Side-chain replacements in a nanobody against a Brevundimonas DUF5076 protein

A lone tryptophan stands among the helical residues of the binding site on the target, a DUF5076 domain-containing protein from Brevundimonas. The helical surface mixes aliphatic, polar and charged side chains, and an acidic loop completes the site. The binder is a 122-residue nanobody. All structures and binding effects described here are computed, not measured.

Target sequence: MDAAALEQRSLPVPEGLDAPEEQVIELARVWWNGTGPIMNLRPALAEPGNMGVVLAEMAWLYSHAYAEHHGLDRAVAFKAICDSWDKSHAQVAQAAEAETAK

Starting nanobody: QVQLQESGGGLVQAGGSLRLSCAASGNIDIILIMGWYRQAPGKEREFVASIGLLGFTNYADSVKGRFTISRDNAKNTVYLQMNSLKPEDTAVYYCAVNVQYFDEGYRVARYWGQGTQVTVSS

Computed backbone of the complex, before any changes:
């Protein structure tokens, strides 16, 4: 599938990106490729902790999306996202330690 | 279908303070960003301050240190505390919000208030 066809399947640019133009920056583009996520990332926020807040807001907003579109209880969906987050970070830490030990 | 009601504007002497409020009502799922903009006669509208859902703030350089933005998510209300006011702060102040919707797919919509006049005299 060429890039133009993929762009037609992308999410639209949200309204209200009207801060001073130099301050409006796309931080990430994330696709699911059947097996896992593929993403382009731009670490434009100077403090990594601020990116952590962005990711936390995304998790919260997804809990509402799951409640609306999948009929889940919002709090249950949020807990599931957070539990998988913690588990996945532990797995990443284990993989990083194994690679360093080689 | 979202209405924004600004209040708290008025006439104040230089060095004084005002607190603006803007309450959002209507068809609202989640308000992401709330902000204040201003327009003086003969000038373009300019950014003043904004606050995100989880507390990120941004200020124009001209107001940094004098103005403080805050929000009350339970009331869907944003505030602008304006201290050490100067004549160049005279303008119509508009609030604006971004609202995330989930019931018609995922979309973000932008809404603006009607504005409130702030006049700072020397």

Numbering is sequential along each chain. The nanobody's binding loops, CDR1, CDR2 and CDR3, meet the helical surface, while framework residues and part of CDR3 meet the acidic loop. Each mutant is made from, and compared with, the best design so far, called the reference.

1. For glycine in place of Glu104 in CDR3, predicted binding is about steady. The glutamate has no lasting contact with the target, and glycine only grazes target His69, so the side chain seems to contribute little. The starting design remains the reference.

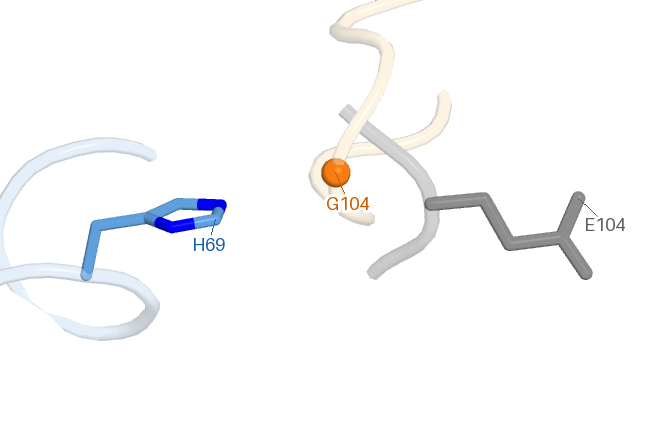
Glycine (orange) in place of binder Glu104 (gray), with target His69 (blue). In every panel, a dashed line is a polar contact in that particular model; the description keeps to bonds found in a majority of the models.

2. Once leucine is in place of Phe56 in CDR2, affinity is expected to be higher. Phenylalanine lies against target Asn50, Val53 and Val54, and leucine keeps Asn50 and Val53. A smaller, branched side chain may fit this surface more comfortably, even though it reaches less of it. This mutant becomes the reference.

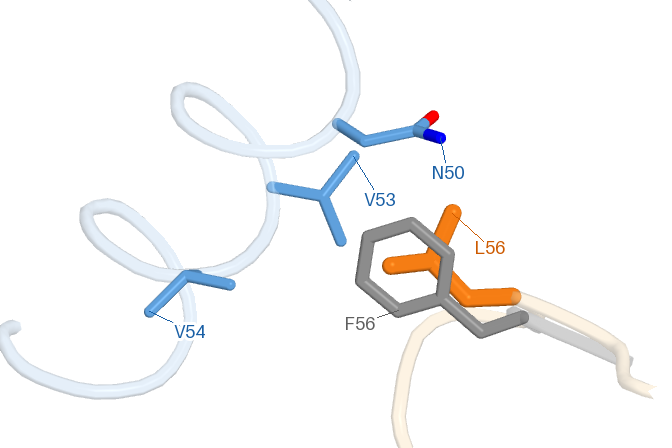
Leucine in place of binder Phe56, with target Asn50, Val53 and Val54.

3. Putting methionine in place of Leu32, tyrosine in place of Leu56 and lysine in place of Ala109 should, by prediction, make binding far weaker. In the reference, Leu32 rests on target Leu61, Leu56 on target Asn50 and Val53, and Ala109 brushes target Glu15. The mutant cannot be placed reliably on the target, so contacts cannot assign the blame. It is set aside.

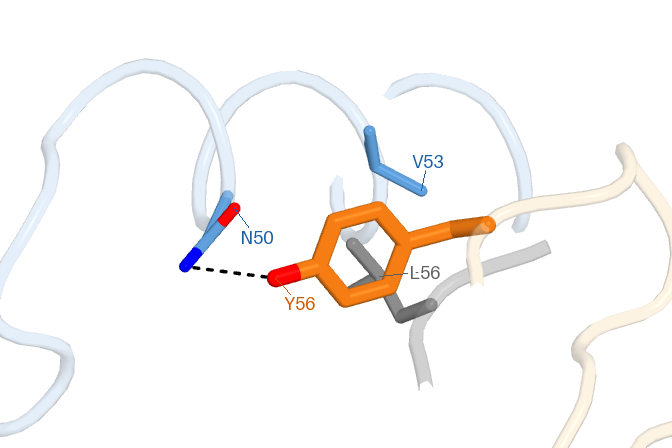
Tyrosine in place of binder Leu56, with target Asn50 and Val53.

4. For the binder carrying valine in place of Leu53 in CDR2, the modelled association is disfavored relative to the reference. Leucine lies against target Glu57, and valine touches Trp60 and Leu61 as well. Elsewhere, however, binder Phe47, Leu54 and Leu56 lose their packing with target Pro20, Val53 and Asn50, respectively. The shorter side chain may shift how the whole nanobody sits. Leu53 stays.

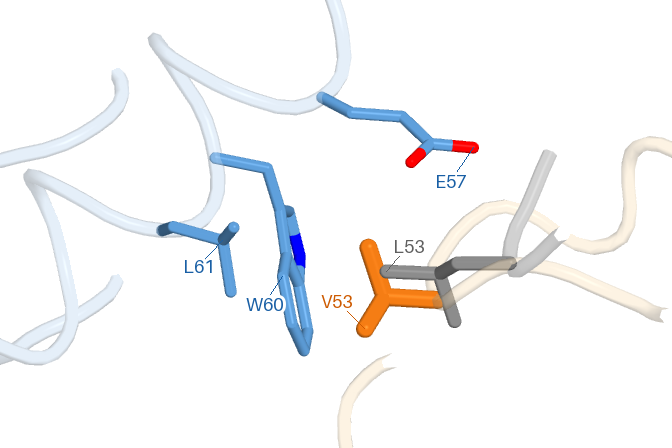
Valine in place of binder Leu53, with target Glu57, Trp60 and Leu61.

5. With glycine in place of Arg110 in CDR3, the computed affinity falls. Arginine forms a salt bridge with target Asp18, covers Gly16 and makes a backbone hydrogen bond to Glu15. Glycine merely skims this loop, and binder Tyr37 also loses its hydrogen bond to Asp18. A new backbone hydrogen bond from binder Leu54 to target Glu57 evidently does not compensate, and Arg110 is kept.

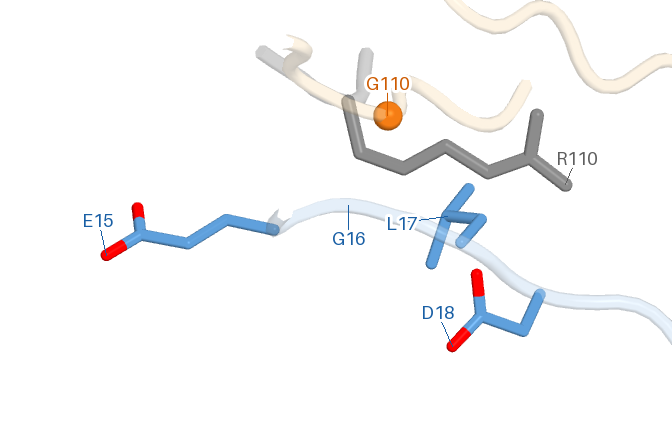
Glycine in place of binder Arg110, with target Glu15, Gly16, Leu17 and Asp18.

6. With tryptophan in place of Ile30 in CDR1, the modelled binder appears to bind less tightly. Isoleucine sits against target Leu61 and His64. Tryptophan adds a hydrogen bond to His64 but exchanges Leu61 for target Trp60, which suggests that the large ring fits this spot less well. The reference is unchanged.

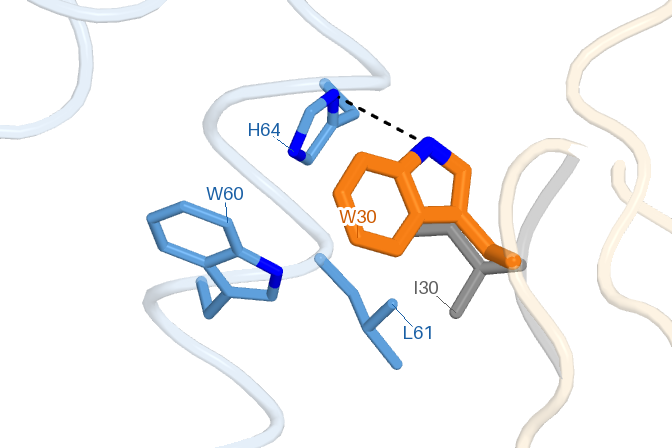
Tryptophan in place of binder Ile30, with target Trp60, Leu61 and His64.

7. For serine in place of Ile30 and threonine in place of Tyr106 in CDR3, predicted binding is lower. Serine gives up the packing against target Leu61 and His64, only grazing Trp60 and Leu61. Threonine scarcely reaches target Ala65 and His69, where tyrosine rests. Either loss could be responsible, and neither replacement is kept.

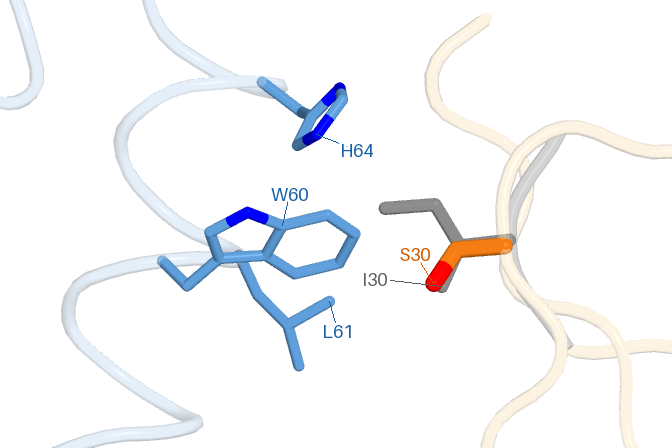
Serine in place of binder Ile30, with target Trp60, Leu61 and His64.

8. Once tyrosine is in place of Asn58 in CDR2, affinity is expected to be far lower. Asparagine hydrogen-bonds to target Gln23. The ring may be too bulky here, but the mutant yields no dependable complex in which to check that idea. The reference stands.

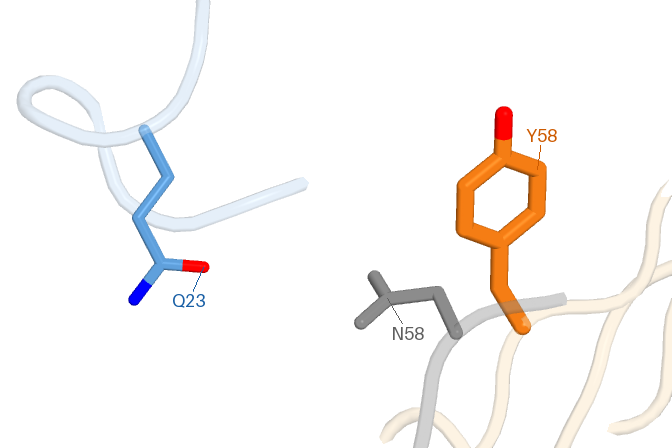
Tyrosine in place of binder Asn58, with target Gln23.

9. Putting asparagine in place of Leu54, valine in place of Leu56 and histidine in place of Phe102 is predicted to make binding far weaker. In the reference, these CDR2 leucines together cover target Asn50, Val53, Ala56 and Glu57. Phe102, in CDR3, nestles among target Leu61, His64, Ala65 and Glu68, with a backbone hydrogen bond to His69. Lost hydrophobic surface is a plausible cause, although the mutant's placement is uncertain. Nothing is carried forward.

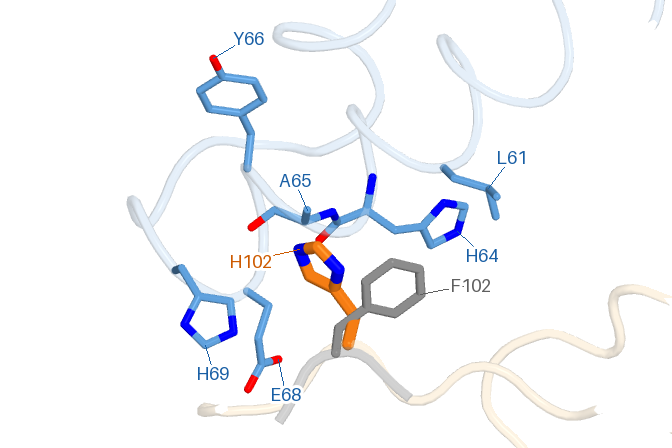
Histidine in place of binder Phe102, laid onto the earlier design's pose, with target Leu61, His64, Ala65, Tyr66, Glu68 and His69.

10. For the binder carrying tryptophan in place of Leu54, threonine in place of Asn58 and aspartate in place of Phe102, the computed association is strongly disfavored. No reliable arrangement emerges. Aspartate would bring a negative charge beside target Leu61 and Glu68, but disturbing the packing of binder Leu54 or the hydrogen bond to target Gln23 may also matter. The mutant is dropped.

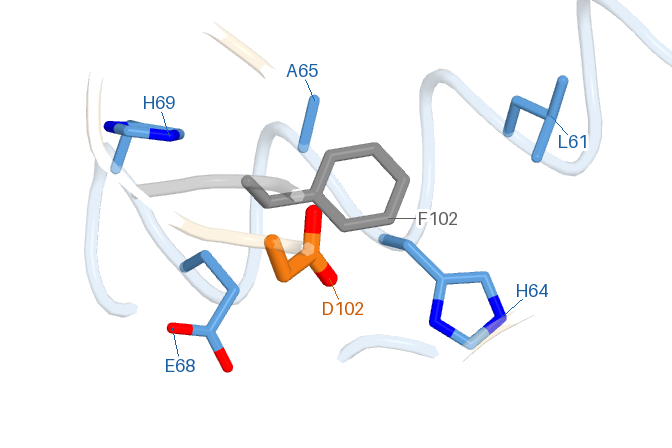
Aspartate in place of binder Phe102, with target Leu61, His64, Ala65, Glu68 and His69.

11. With glutamate in place of Ile30, serine in place of Gly52 and lysine in place of Ala109, the predicted affinity rises. Glu30 preserves the packing against target Leu61 and His64 while adding a hydrogen bond to His64 and a salt bridge to Arg74. In CDR2, Ser52 hydrogen-bonds to target Glu57, where glycine has no stable contact. In CDR3, Lys109 turns a glancing touch on target Glu15 into packing and a salt bridge. Elsewhere, binder Leu53 gains target Leu61, binder Tyr106 hydrogen-bonds to target His69, and binder Leu54 trades target Val53 for a backbone hydrogen bond to Glu57. Each replacement finds a complementary partner, though their contributions cannot be separated. This mutant becomes the reference.

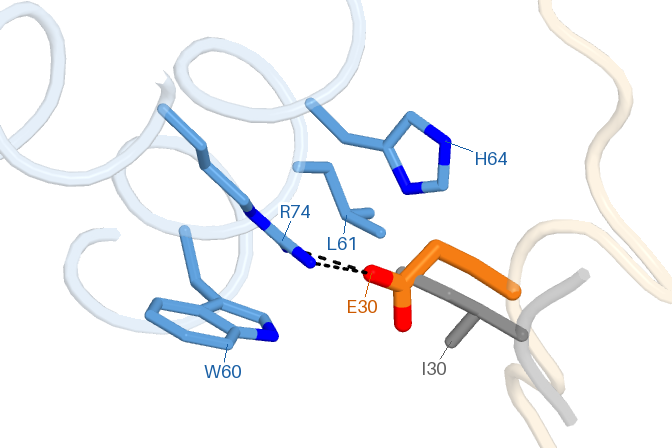
Glutamate in place of binder Ile30, with target Trp60, Leu61, His64 and Arg74.

12. With phenylalanine back in place of Leu56, the modelled binder appears to bind far less tightly. Both side chains meet target Asn50 and Val53. Farther away, binder Glu30 and Phe47 lose their packing with target His64 and Pro20, and binder Tyr37 loses a hydrogen bond to the target's Asp18 backbone. The ring may tilt the nanobody out of position. Leu56 stays.

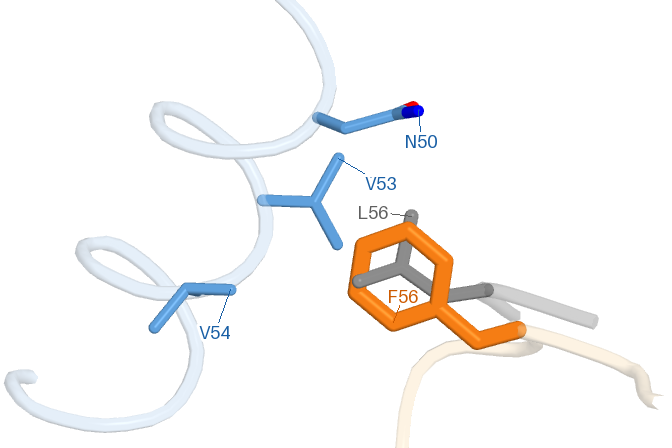
Phenylalanine in place of binder Leu56, with target Asn50, Val53 and Val54.

13. For arginine in place of Leu54, computed binding is lower. Arginine reproduces leucine's packing against target Ala56 and Glu57 and its backbone hydrogen bond, but gains no salt bridge. Binder Glu30 and Leu53 lose packing with target His64 and Leu61, respectively, which may account for the decline. Leu54 is retained.

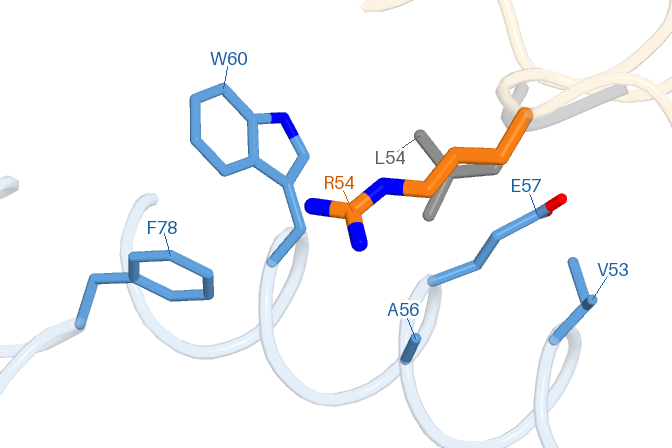
Arginine in place of binder Leu54, with target Val53, Ala56, Glu57, Trp60 and Phe78.

14. Once leucine is in place of Asn58, affinity is expected to be higher. Packing against target Gln23 replaces the hydrogen bond to it, while binder Tyr37 loses its packing with target Asp18. A surface hydrogen bond competes with water, so a nonpolar contact may be worth more, provided the side chain lacks the bulk of tyrosine. This mutant becomes the reference.

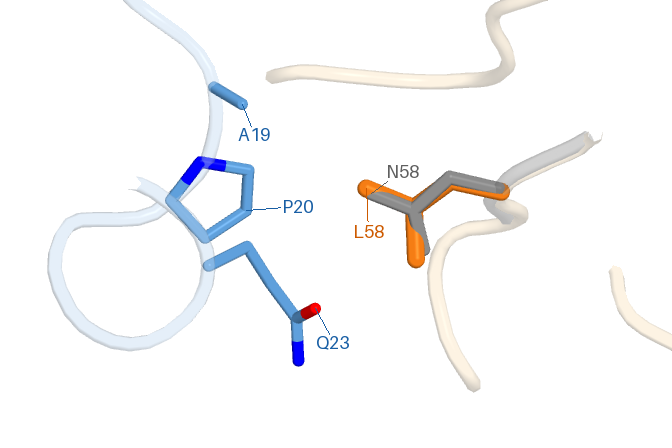
Leucine in place of binder Asn58, with target Ala19, Pro20 and Gln23.

15. Putting lysine in place of Ser52 and serine in place of Phe102 is predicted to make binding far weaker. The mutant has no trustworthy placement. Lysine may be too long for the space where Ser52 bonds to target Glu57, and serine is unlikely to fill the ring's place between target Leu61 and Glu68. Either could explain the result, and the reference stands.

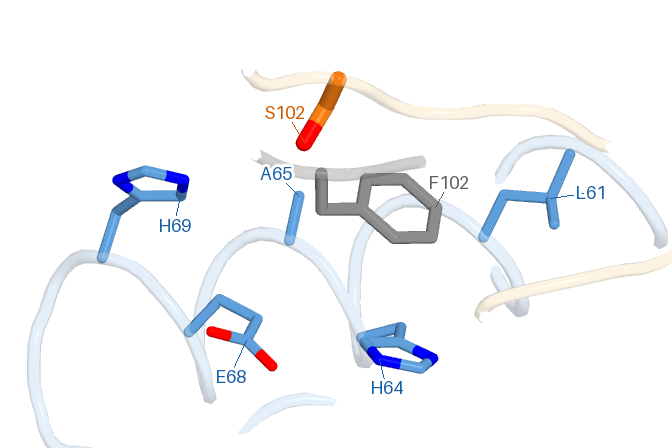
Serine in place of binder Phe102, laid onto the earlier design's pose, with target Leu61, His64, Ala65, Glu68 and His69.

16. For the binder carrying lysine in place of Leu32 in CDR1, the modelled association is strongly disfavored. Lysine still lies against target Leu61, but burying a charge there is probably costly. Binder Glu30 also loses its salt bridge to target Arg74, binder Leu53 its contact with Leu61, and binder Asn98 its hydrogen bond to the target's Glu15 backbone. Leu32 stays.

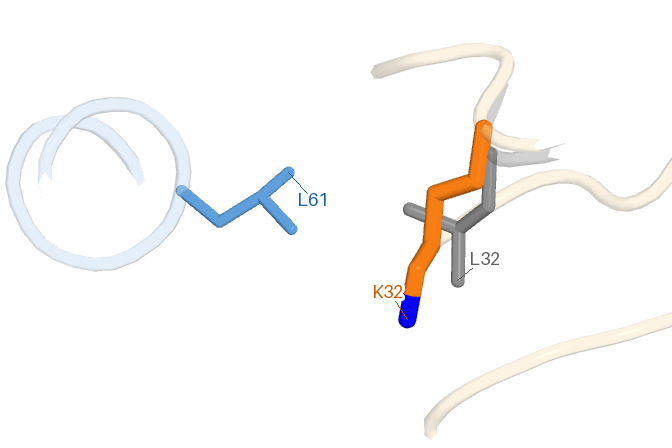
Lysine in place of binder Leu32, with target Leu61.

17. With methionine in place of Gln100 and proline in place of Tyr106, both in CDR3, the computed affinity rises. Glutamine has no persistent contact, whereas methionine settles against target Leu61. Proline gives up tyrosine's packing and hydrogen bond with target His69. Better burial of Leu61 may outweigh that loss, or proline may stiffen the loop usefully. Both replacements enter the reference.

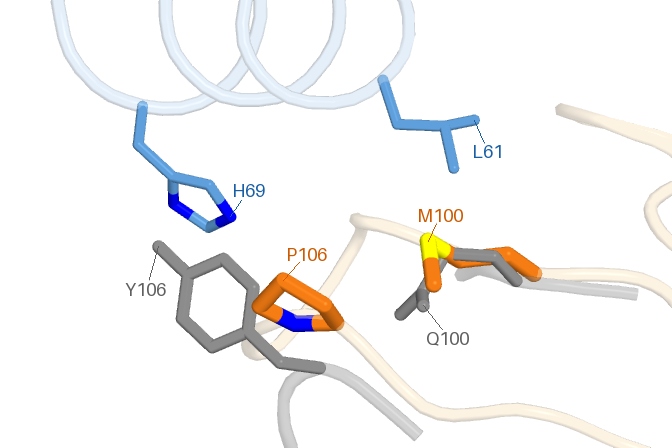
Methionine and proline in place of binder Gln100 and Tyr106, with target Leu61 and His69.

18. With phenylalanine in place of Leu56 and threonine in place of Asn98 in CDR3, the modelled binder appears to bind far less tightly. Phenylalanine extends leucine's contacts to target Val54, while threonine loses the hydrogen bond to the target's Glu15 backbone. Binder Glu30 leaves target His64 to hydrogen-bond with Trp60, binder Ser52 releases target Glu57, and binder Leu54 regains target Val53. Mutant 12 makes phenylalanine a likely cause, although threonine may contribute. Neither is kept.

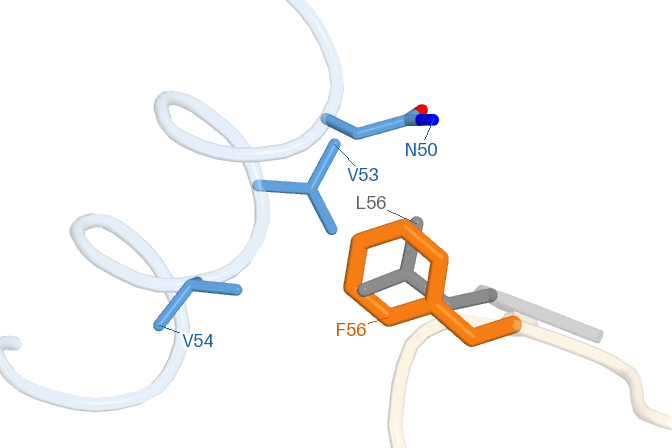
Phenylalanine in place of binder Leu56, with target Asn50, Val53 and Val54.

The best design is mutant 17, which carries Glu30, Ser52, Leu56, Leu58, Met100, Pro106 and Lys109. It is predicted to bind far better than the starting nanobody, and its interface is modelled with confidence.

Final sequence: QVQLQESGGGLVQAGGSLRLSCAASGNIDEILIMGWYRQAPGKEREFVASISLLGLTLYADSVKGRFTISRDNAKNTVYLQMNSLKPEDTAVYYCAVNVMYFDEGPRVKRYWGQGTQVTVSS

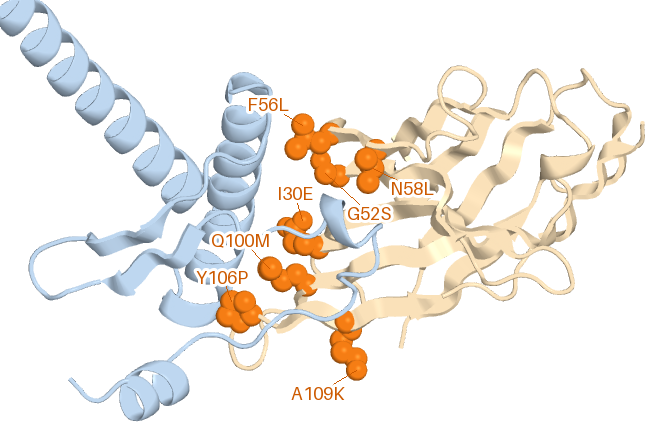
The final complex, with the target pale blue, the binder pale orange and the side chains that differ from the start as orange spheres.

The predictions favor a binder that surrounds target Leu61 with nonpolar side chains, here Leu32, Leu53, Met100 and Phe102. Along CDR2, they prefer leucine at positions 53, 54, 56 and 58 to every alternative tried. Around this hydrophobic center they favor matched polar partners: binder Glu30 with target His64 and Arg74, binder Ser52 with target Glu57, and binder Lys109 and Arg110 with target Glu15 and Asp18. Binder Tyr37 and Asn98 add hydrogen bonds to that acidic loop. Of these polar residues, only Arg110 is tested alone, and the case for Met100 and Phe102 also rests on combined replacements.

The predictions disfavor large aromatic rings at binder positions 30, 56 and 58, positive charge at 32 or 54, and removal of the Arg110 side chain. Every mutant lacking Phe102 also fares far worse. Extra local contact is not enough in these models: the favored side chains suit their own patch of the target while leaving the rest of the interface largely in place.